Client: What is the target?

Consultant: A DNA transposition protein from Inquilinus limosus, possibly just one domain of it.

Target sequence: MFGAAPSSAEIAYAPEDVRAATLNGQLCRAISTSLKACGRSRAKVAEAMSSYLGATVSEAMLDAYASPARDSHVISWPRLIALAHVTGDARLLSIGLEQFGVALIDRRHLPYVEMGILEEEKAELSRRQARLRRSVRVGGR

Client: And where does this 72-residue minibinder sit?

Starting sequence: SEGKKRTVYLSILDGYVLVVRITEETVEELEKQLKELKELGSSDEPVSDKHQKAFEAFIKRLESELEEFKKS

Here is the predicted structure of the unmutated complex.
């Protein structure tokens, strides 16, 4: 039951905040949204990312990642992870995938999600078995 | 609801899990998005060996799951 987001357990942006035609466009809008929400200056975020990565991320690089520029300043995945870590905004990790049956969840909820999926599978198997039993009675020979 | 499905659970950032439902309706778009994500990791920008290895393992895991889904 992932199509209609299981609301409070799913970690996602509002769709209007990240709507764009391309993955990089979605990333740029997501990064801009997270930077506005995190309450730290872009300079401080860049400094924290540099410490986390062991490699320099300048404020200008961070500004470029947040710009709706076309292809000129695409963030790498390791840097996207660093940004999610230093801002505390895990929504960055699901960008571009949520509409295709991907959900980001807090690990503490994983057992409940796994149980729900198993219950779906059991129900499908039961319905399939019932249909086969019915088919055998009706088909005769 | 009756087509083949596969659910993949991927740990990320130590407290979060990506739950990926692979279906015949989603597999092609998921492959496209994985290809784009893989290209993000090909940047010349330096990162530590630890972070690069984690990214490669994540990509490899998803590639394997998508290939197995398509073969089954």

Consultant: Its second strand pairs with the target strand around A103 to I105, while its helices and loops reach target F100, W77 and the helix bearing Y52 and L53. Nothing here is measured in a lab: the structures and the effect of each change are computed. Each trial mutates the best binder so far, called the parent.

Client: After K5N and V17K, how well does it bind?

Consultant: Probably far less well; no reliable bound structure emerges. In the parent, binder K5 only grazes target E124, while V17 pairs with the backbone of target I105 and rests against R107 and L110. A lysine beside that arginine may be repelled, though neither mutation is tested alone.

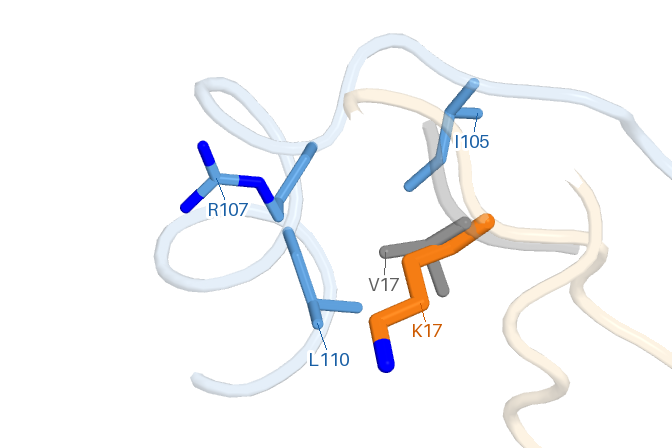
V17K near target I105, R107 and L110, with the old side chain gray, the new one orange and target residues blue. Dashes in these pictures mark polar contacts in a single prediction; the text goes by what most predictions agree on, which may be fewer bonds.

Client: Do P46Q and H51M cost us anything?

Consultant: No, predicted binding holds, and the parent stays. Binder position 46 loses its backbone hydrogen bond to target R79. Methionine at 51 keeps target L53 and trades Y52 for P78 and I81, so gains and losses may cancel.

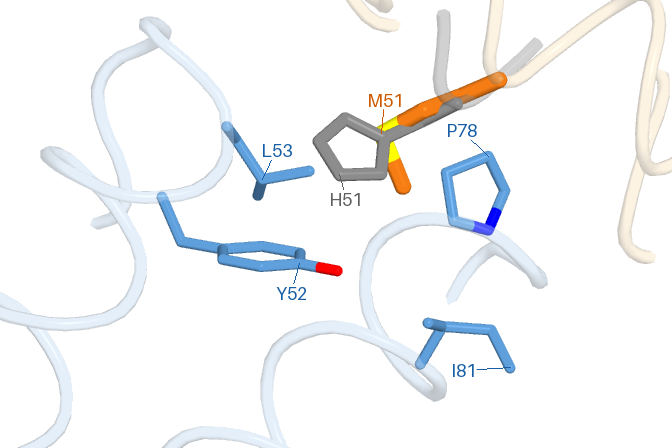
H51M with target Y52, L53, P78 and I81.

Client: Do V17Y and R21Q do anything to binding?

Consultant: Yes, they are predicted to weaken it. Tyrosine keeps the valine's contacts, but the shorter, uncharged glutamine gives up the salt bridge to target E120, the packing on I117 and the backbone bond to G101. Those losses are a plausible cause.

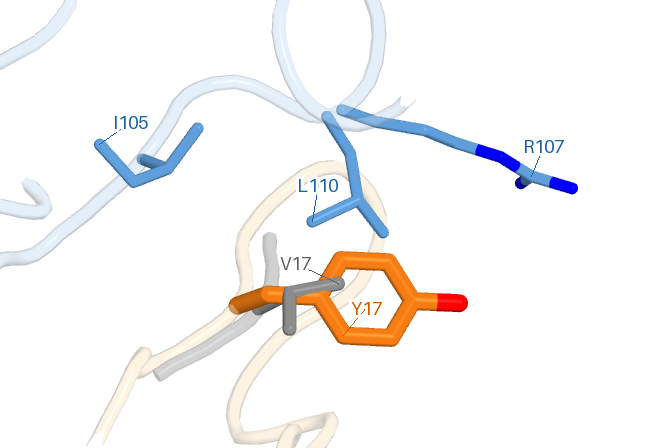
V17Y with target I105, R107 and L110.

Client: With Y9N and E29I, is binding tighter or looser?

Consultant: Looser, by prediction. The binder's Y9 ring lies on target L110 and E114; asparagine offers only a hydrogen bond to E114. Position 29 touches target F100 either way, so I suspect the lost aromatic cover.

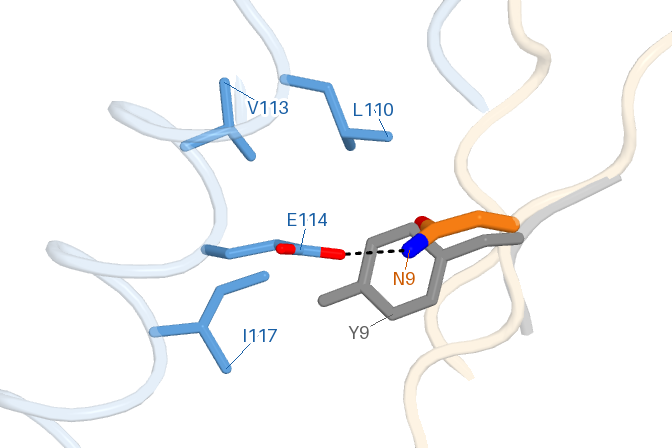
Y9N with target L110, V113, E114 and I117.

Client: Are T26I and L40M an improvement or a liability?

Consultant: Neither; they are modelled as neutral and are not kept. Isoleucine settles onto target F100, which threonine only brushes, and methionine reaches beyond target L27 to I75, S76 and W77. The extra contact brings no evident reward.

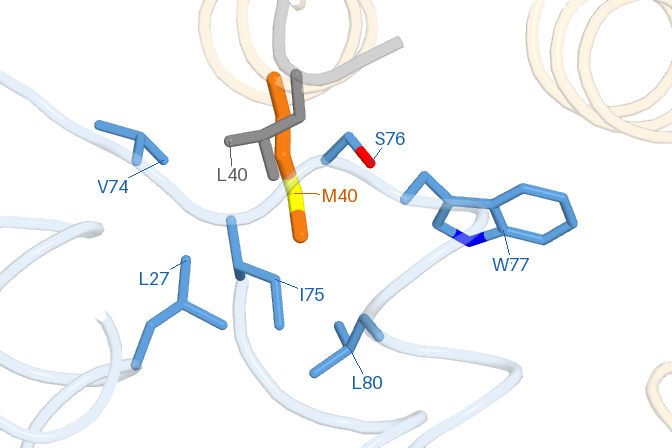
L40M with target L27, I75, S76 and W77.

Client: If the parent acquires L18F and Q33M, which way does binding move?

Consultant: Upward, most likely, and this becomes the parent. Binder L18 rests on target L104, whereas phenylalanine also reaches W77, L93, L97 and V102. Methionine at 33 gives up glutamine's hydrogen bond to the target's G96 backbone, keeps F100 and adds L97 and V102. Together they appear to fill one hydrophobic patch better, though their shares cannot be separated.

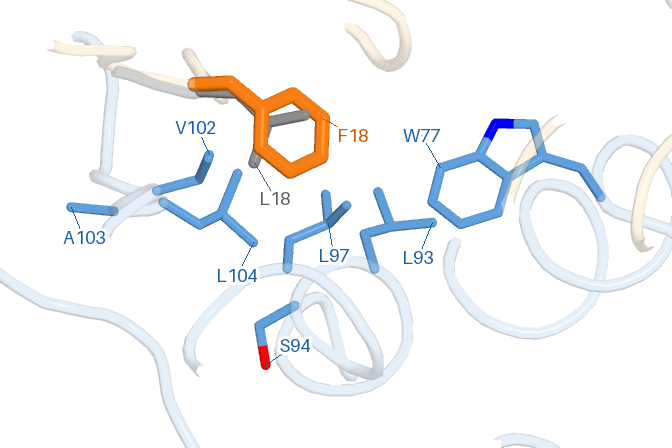
L18F with target W77, L93, L97, V102 and L104.

Client: How well does it bind after K4Y and L40N?

Consultant: Probably about as well, so the parent stands. Binder position 4 has no lasting target contact either way. Asparagine at 40 loses target L27 but hydrogen-bonds to the backbone of I75 and W77, suggesting that polar contacts can replace greasy ones here.

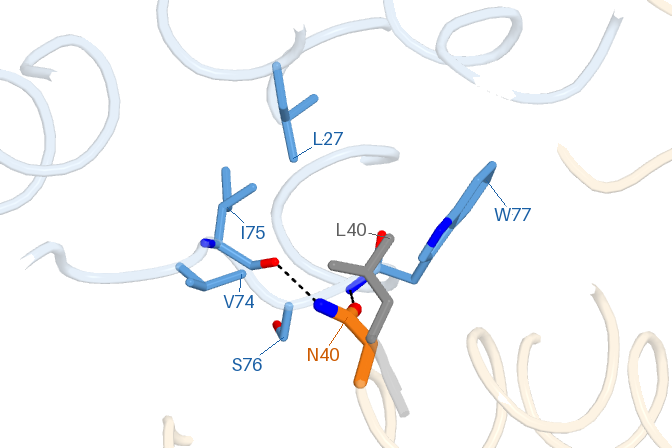
L40N with target L27, I75, S76 and W77.

Client: Is there a cost to F18I and M33K?

Consultant: Yes, a large predicted loss. Isoleucine merely skims target V102, A103 and L104, vacating the patch the ring fills. Lysine bonds to the target's G96 backbone but loses V102 and brings charge beside L97 and F100. Both could undermine the hydrophobic cluster.

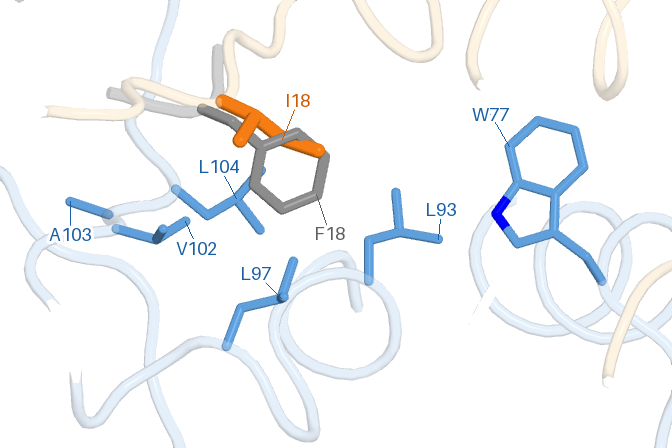
F18I with target W77, L93, L97, V102 and L104.

Client: Do R21I and M33Q have any effect?

Consultant: Yes, binding is expected to weaken. Isoleucine at 21 makes a backbone bond to target G101 but loses arginine's contacts with F2, I117 and E120. Glutamine at 33 regains the bond to target G96 while giving up L97 and V102. Either loss could matter.

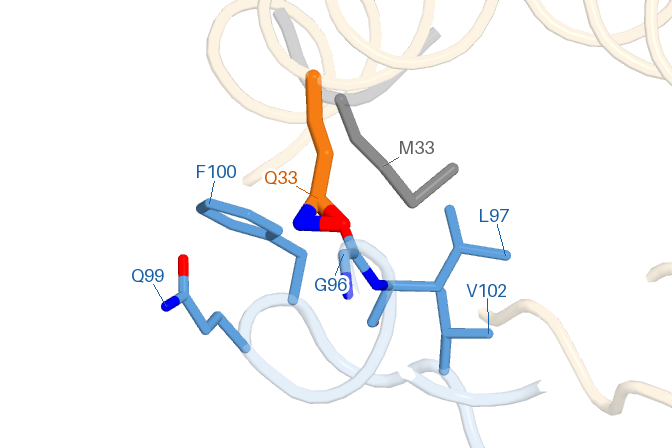
M33Q with target G96, L97, F100 and V102.

Client: Do E29D and M33I give a tighter or looser binder?

Consultant: A looser one, the predictions say. Aspartate still touches target F100. Isoleucine keeps target L97 and F100 but misses V102, perhaps because it lacks methionine's reach.

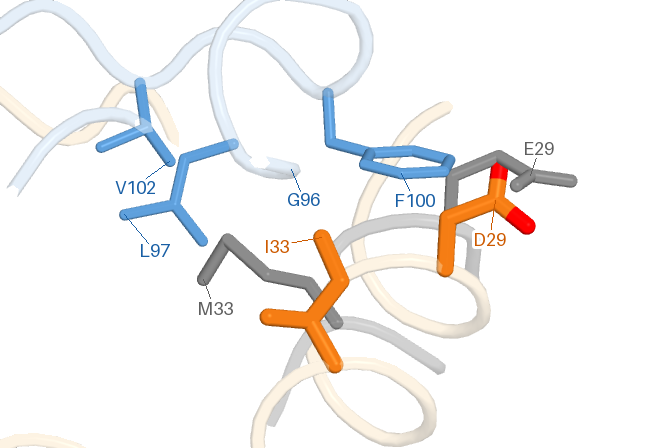
M33I and E29D with target G96, L97, F100 and V102.

Client: Do F18P and E29D help or hurt?

Consultant: They hurt predicted binding badly, leaving no trustworthy pose. Proline removes the ring from the target's L93, L97 and V102 patch and, lacking a backbone NH, probably distorts the pairing strand. That seems a likelier cause than shortening the acid beside target F100.

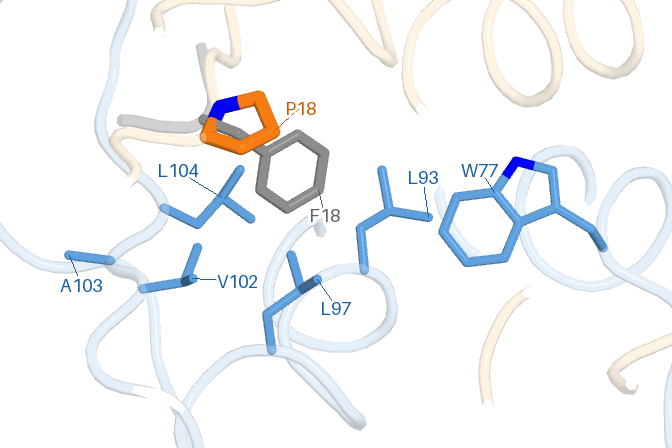
F18P with target W77, L93, L97, V102 and L104.

Client: Where would G3R and E29N take binding?

Consultant: Probably nowhere, and the parent remains. Binder G3 grazes target R128, and arginine finds no stable partner. Asparagine at 29 loosens the contact with target F100, so that contact and the acidic charge look dispensable.

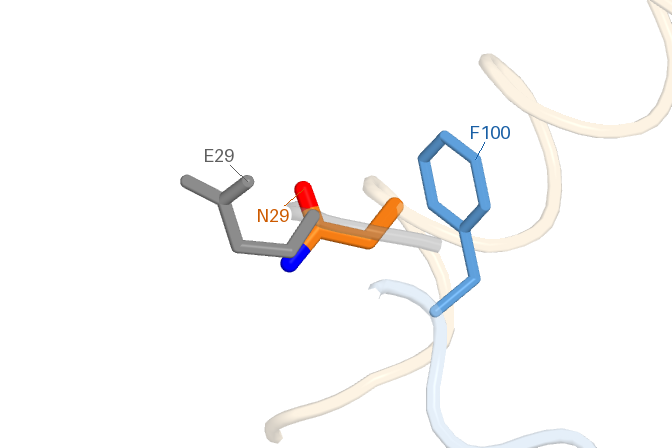
E29N with target F100.

Client: How does it fare with V19F and E45I?

Consultant: Probably much worse. Phenylalanine keeps the backbone bond to target A103 but trades F2 and I105 for packing on A103 and I117, and may be too bulky. Isoleucine at 45 abandons the hydrogen bond to target Y65 and the salt bridge to R79. Both changes are suspects.

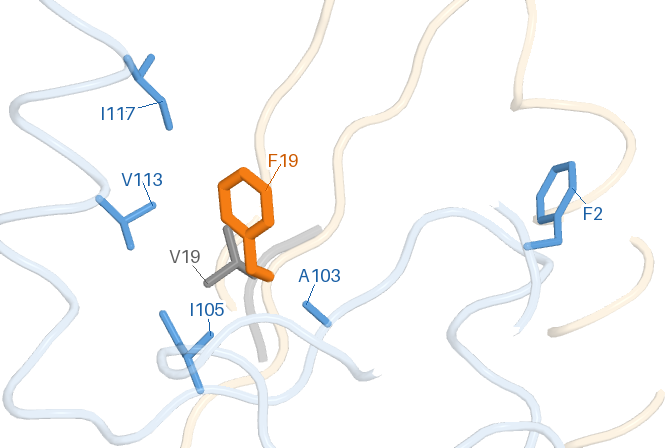
V19F with target F2, A103, I105, V113 and I117.

Client: Do we lose anything with P46N and V47I?

Consultant: No, computed binding holds, though they are not kept. Isoleucine touches target L53 and P78 as valine does. Position 46 loses its bond to target R79, and binder E45 its bond to Y65, but binder D44 picks up target S76 and R79. This loop seems able to compensate.

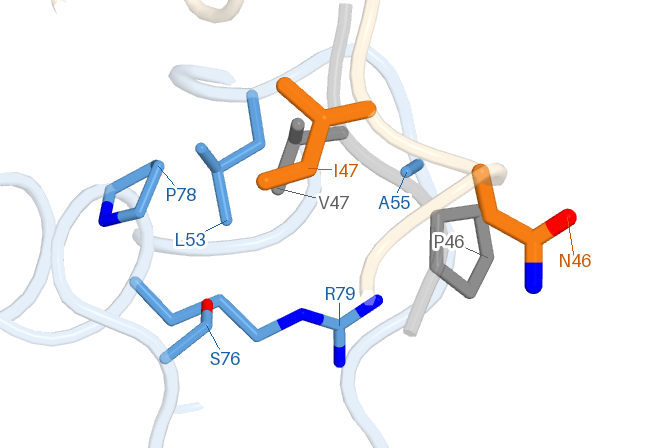
V47I and P46N with target L53, A55, S76, P78 and R79.

Client: Do E2M and Y16W change anything?

Consultant: Yes, they sharply weaken predicted binding. Methionine at 2 loses a backbone bond to target R128. Tryptophan keeps target A90 but leaves I11 for L104, I105 and D106. The larger ring may crowd the paired strands, although the contacts do not clearly explain so big a drop.

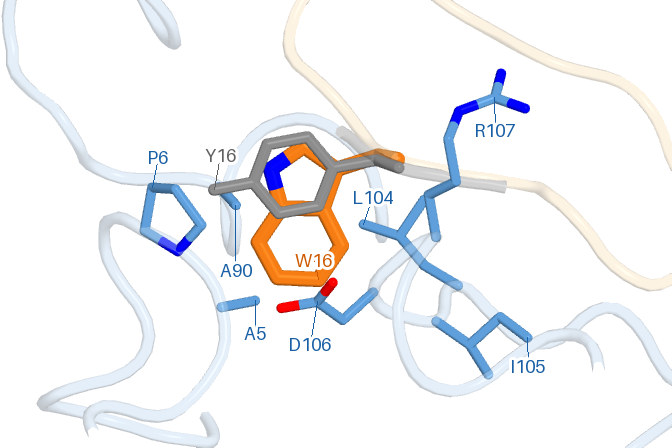
Y16W with target A90, L104, I105 and D106.

Client: Tighter or looser with F18I and V47F?

Consultant: Much looser, as modelled. Isoleucine retains only target L104 of the ring's partners, and phenylalanine at 47 keeps target P78 but loses L53. Both trials containing F18I fall steeply, which points toward position 18 without isolating it.

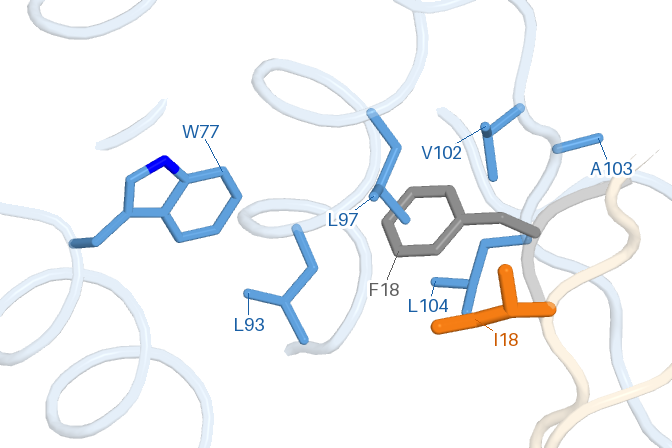
F18I with target W77, L93, L97, V102 and L104.

Client: Are Y9E and F18R an asset or a liability?

Consultant: A severe predicted liability, with no dependable complex. Glutamate replaces the ring beside target L110 and the acidic E114, while arginine replaces the one among target L93, L97 and V102. Charge plausibly suits neither spot.

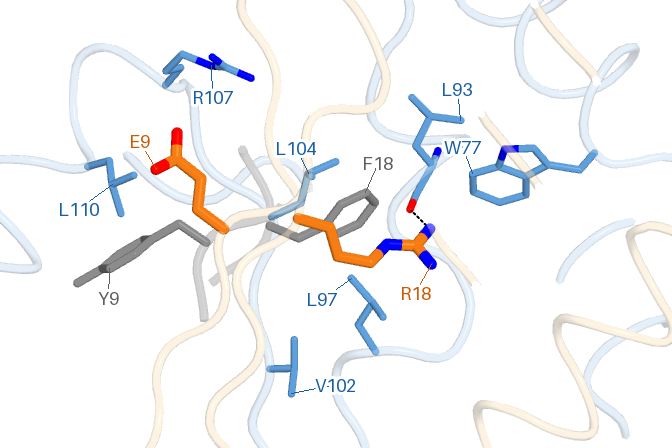
F18R and Y9E with target W77, L93, L97, V102, L104, R107 and L110.

Client: If the parent takes E29D and H51V, which way does binding go?

Consultant: Most likely up, giving a new parent. Aspartate stays on target F100. Valine keeps histidine's partners, target Y52 and L53, and adds P78, while binder S48 gains target L53 and binder F55 gains P78. A compact hydrophobic residue may let this region settle closer. E29D also appears in two weaker designs, so I lean toward valine as the cause, without proof.

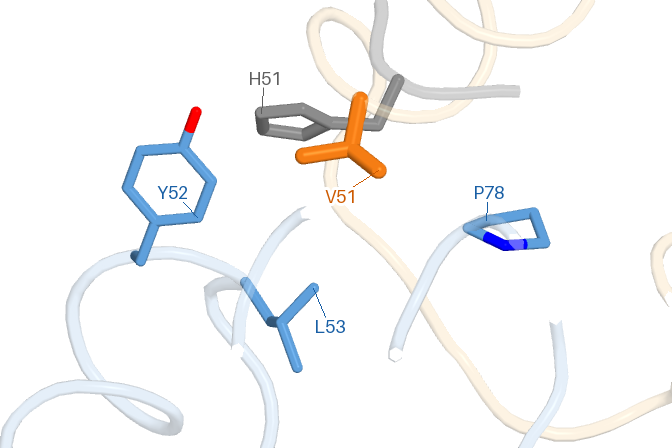
H51V with target Y52, L53 and P78.

Client: After F18M and V51Q, how well does it bind?

Consultant: Probably less well. Methionine holds target V102 but lets go of L93, L97 and L104. Glutamine bonds to the target's Y52 backbone and keeps L53 but loses P78. Both thin out hydrophobic packing, which may explain the decline.

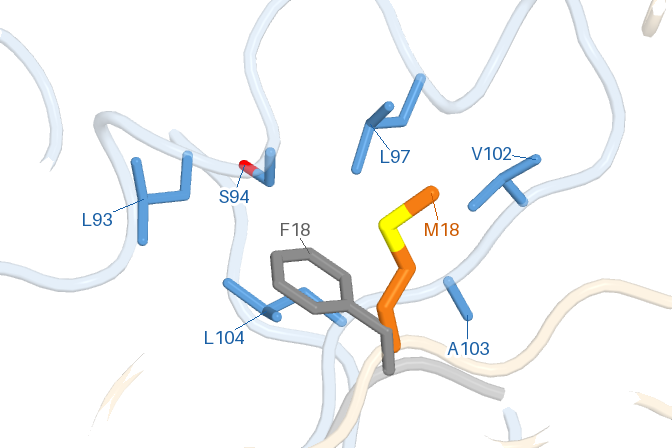
F18M with target L93, L97, V102 and L104.

Client: Which design is best overall?

Consultant: The one carrying L18F, E29D, Q33M and H51V. It is predicted to bind far better than the start, with a confidently modelled interface.

Final sequence: SEGKKRTVYLSILDGYVFVVRITEETVEDLEKMLKELKELGSSDEPVSDKVQKAFEAFIKRLESELEEFKKS

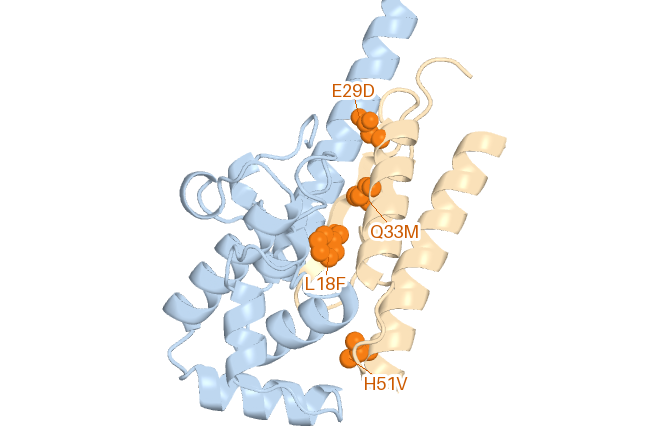
The whole final complex, target pale blue and binder pale orange, with side chains that differ from the start as orange spheres.

Client: What does this target want from a binder?

Consultant: The predictions favor a strand that pairs through binder V17 and V19 with target I105 and A103, beside a well-filled hydrophobic patch. Phenylalanine at binder 18 covers target L93, L97, V102 and L104, and a long, nonpolar methionine at 33 joins it against L97, F100 and V102. They also favor a small hydrophobic residue at binder 51 against target Y52, L53 and P78.

Around that core, they support keeping binder Y9 on target L110 and E114, Y16 on I11 and A90, and the salt bridges from binder R21 to target E120 and binder E45 to target R79. Binder positions 29, 40 and 46 look more forgiving.

Because the mutations come in pairs, individual blame is an inference. Still, the predictions argue against proline, charge or a smaller side chain at binder 18, lysine at 17, polar or branched residues at 33, and added bulk at 16, 17 or 19.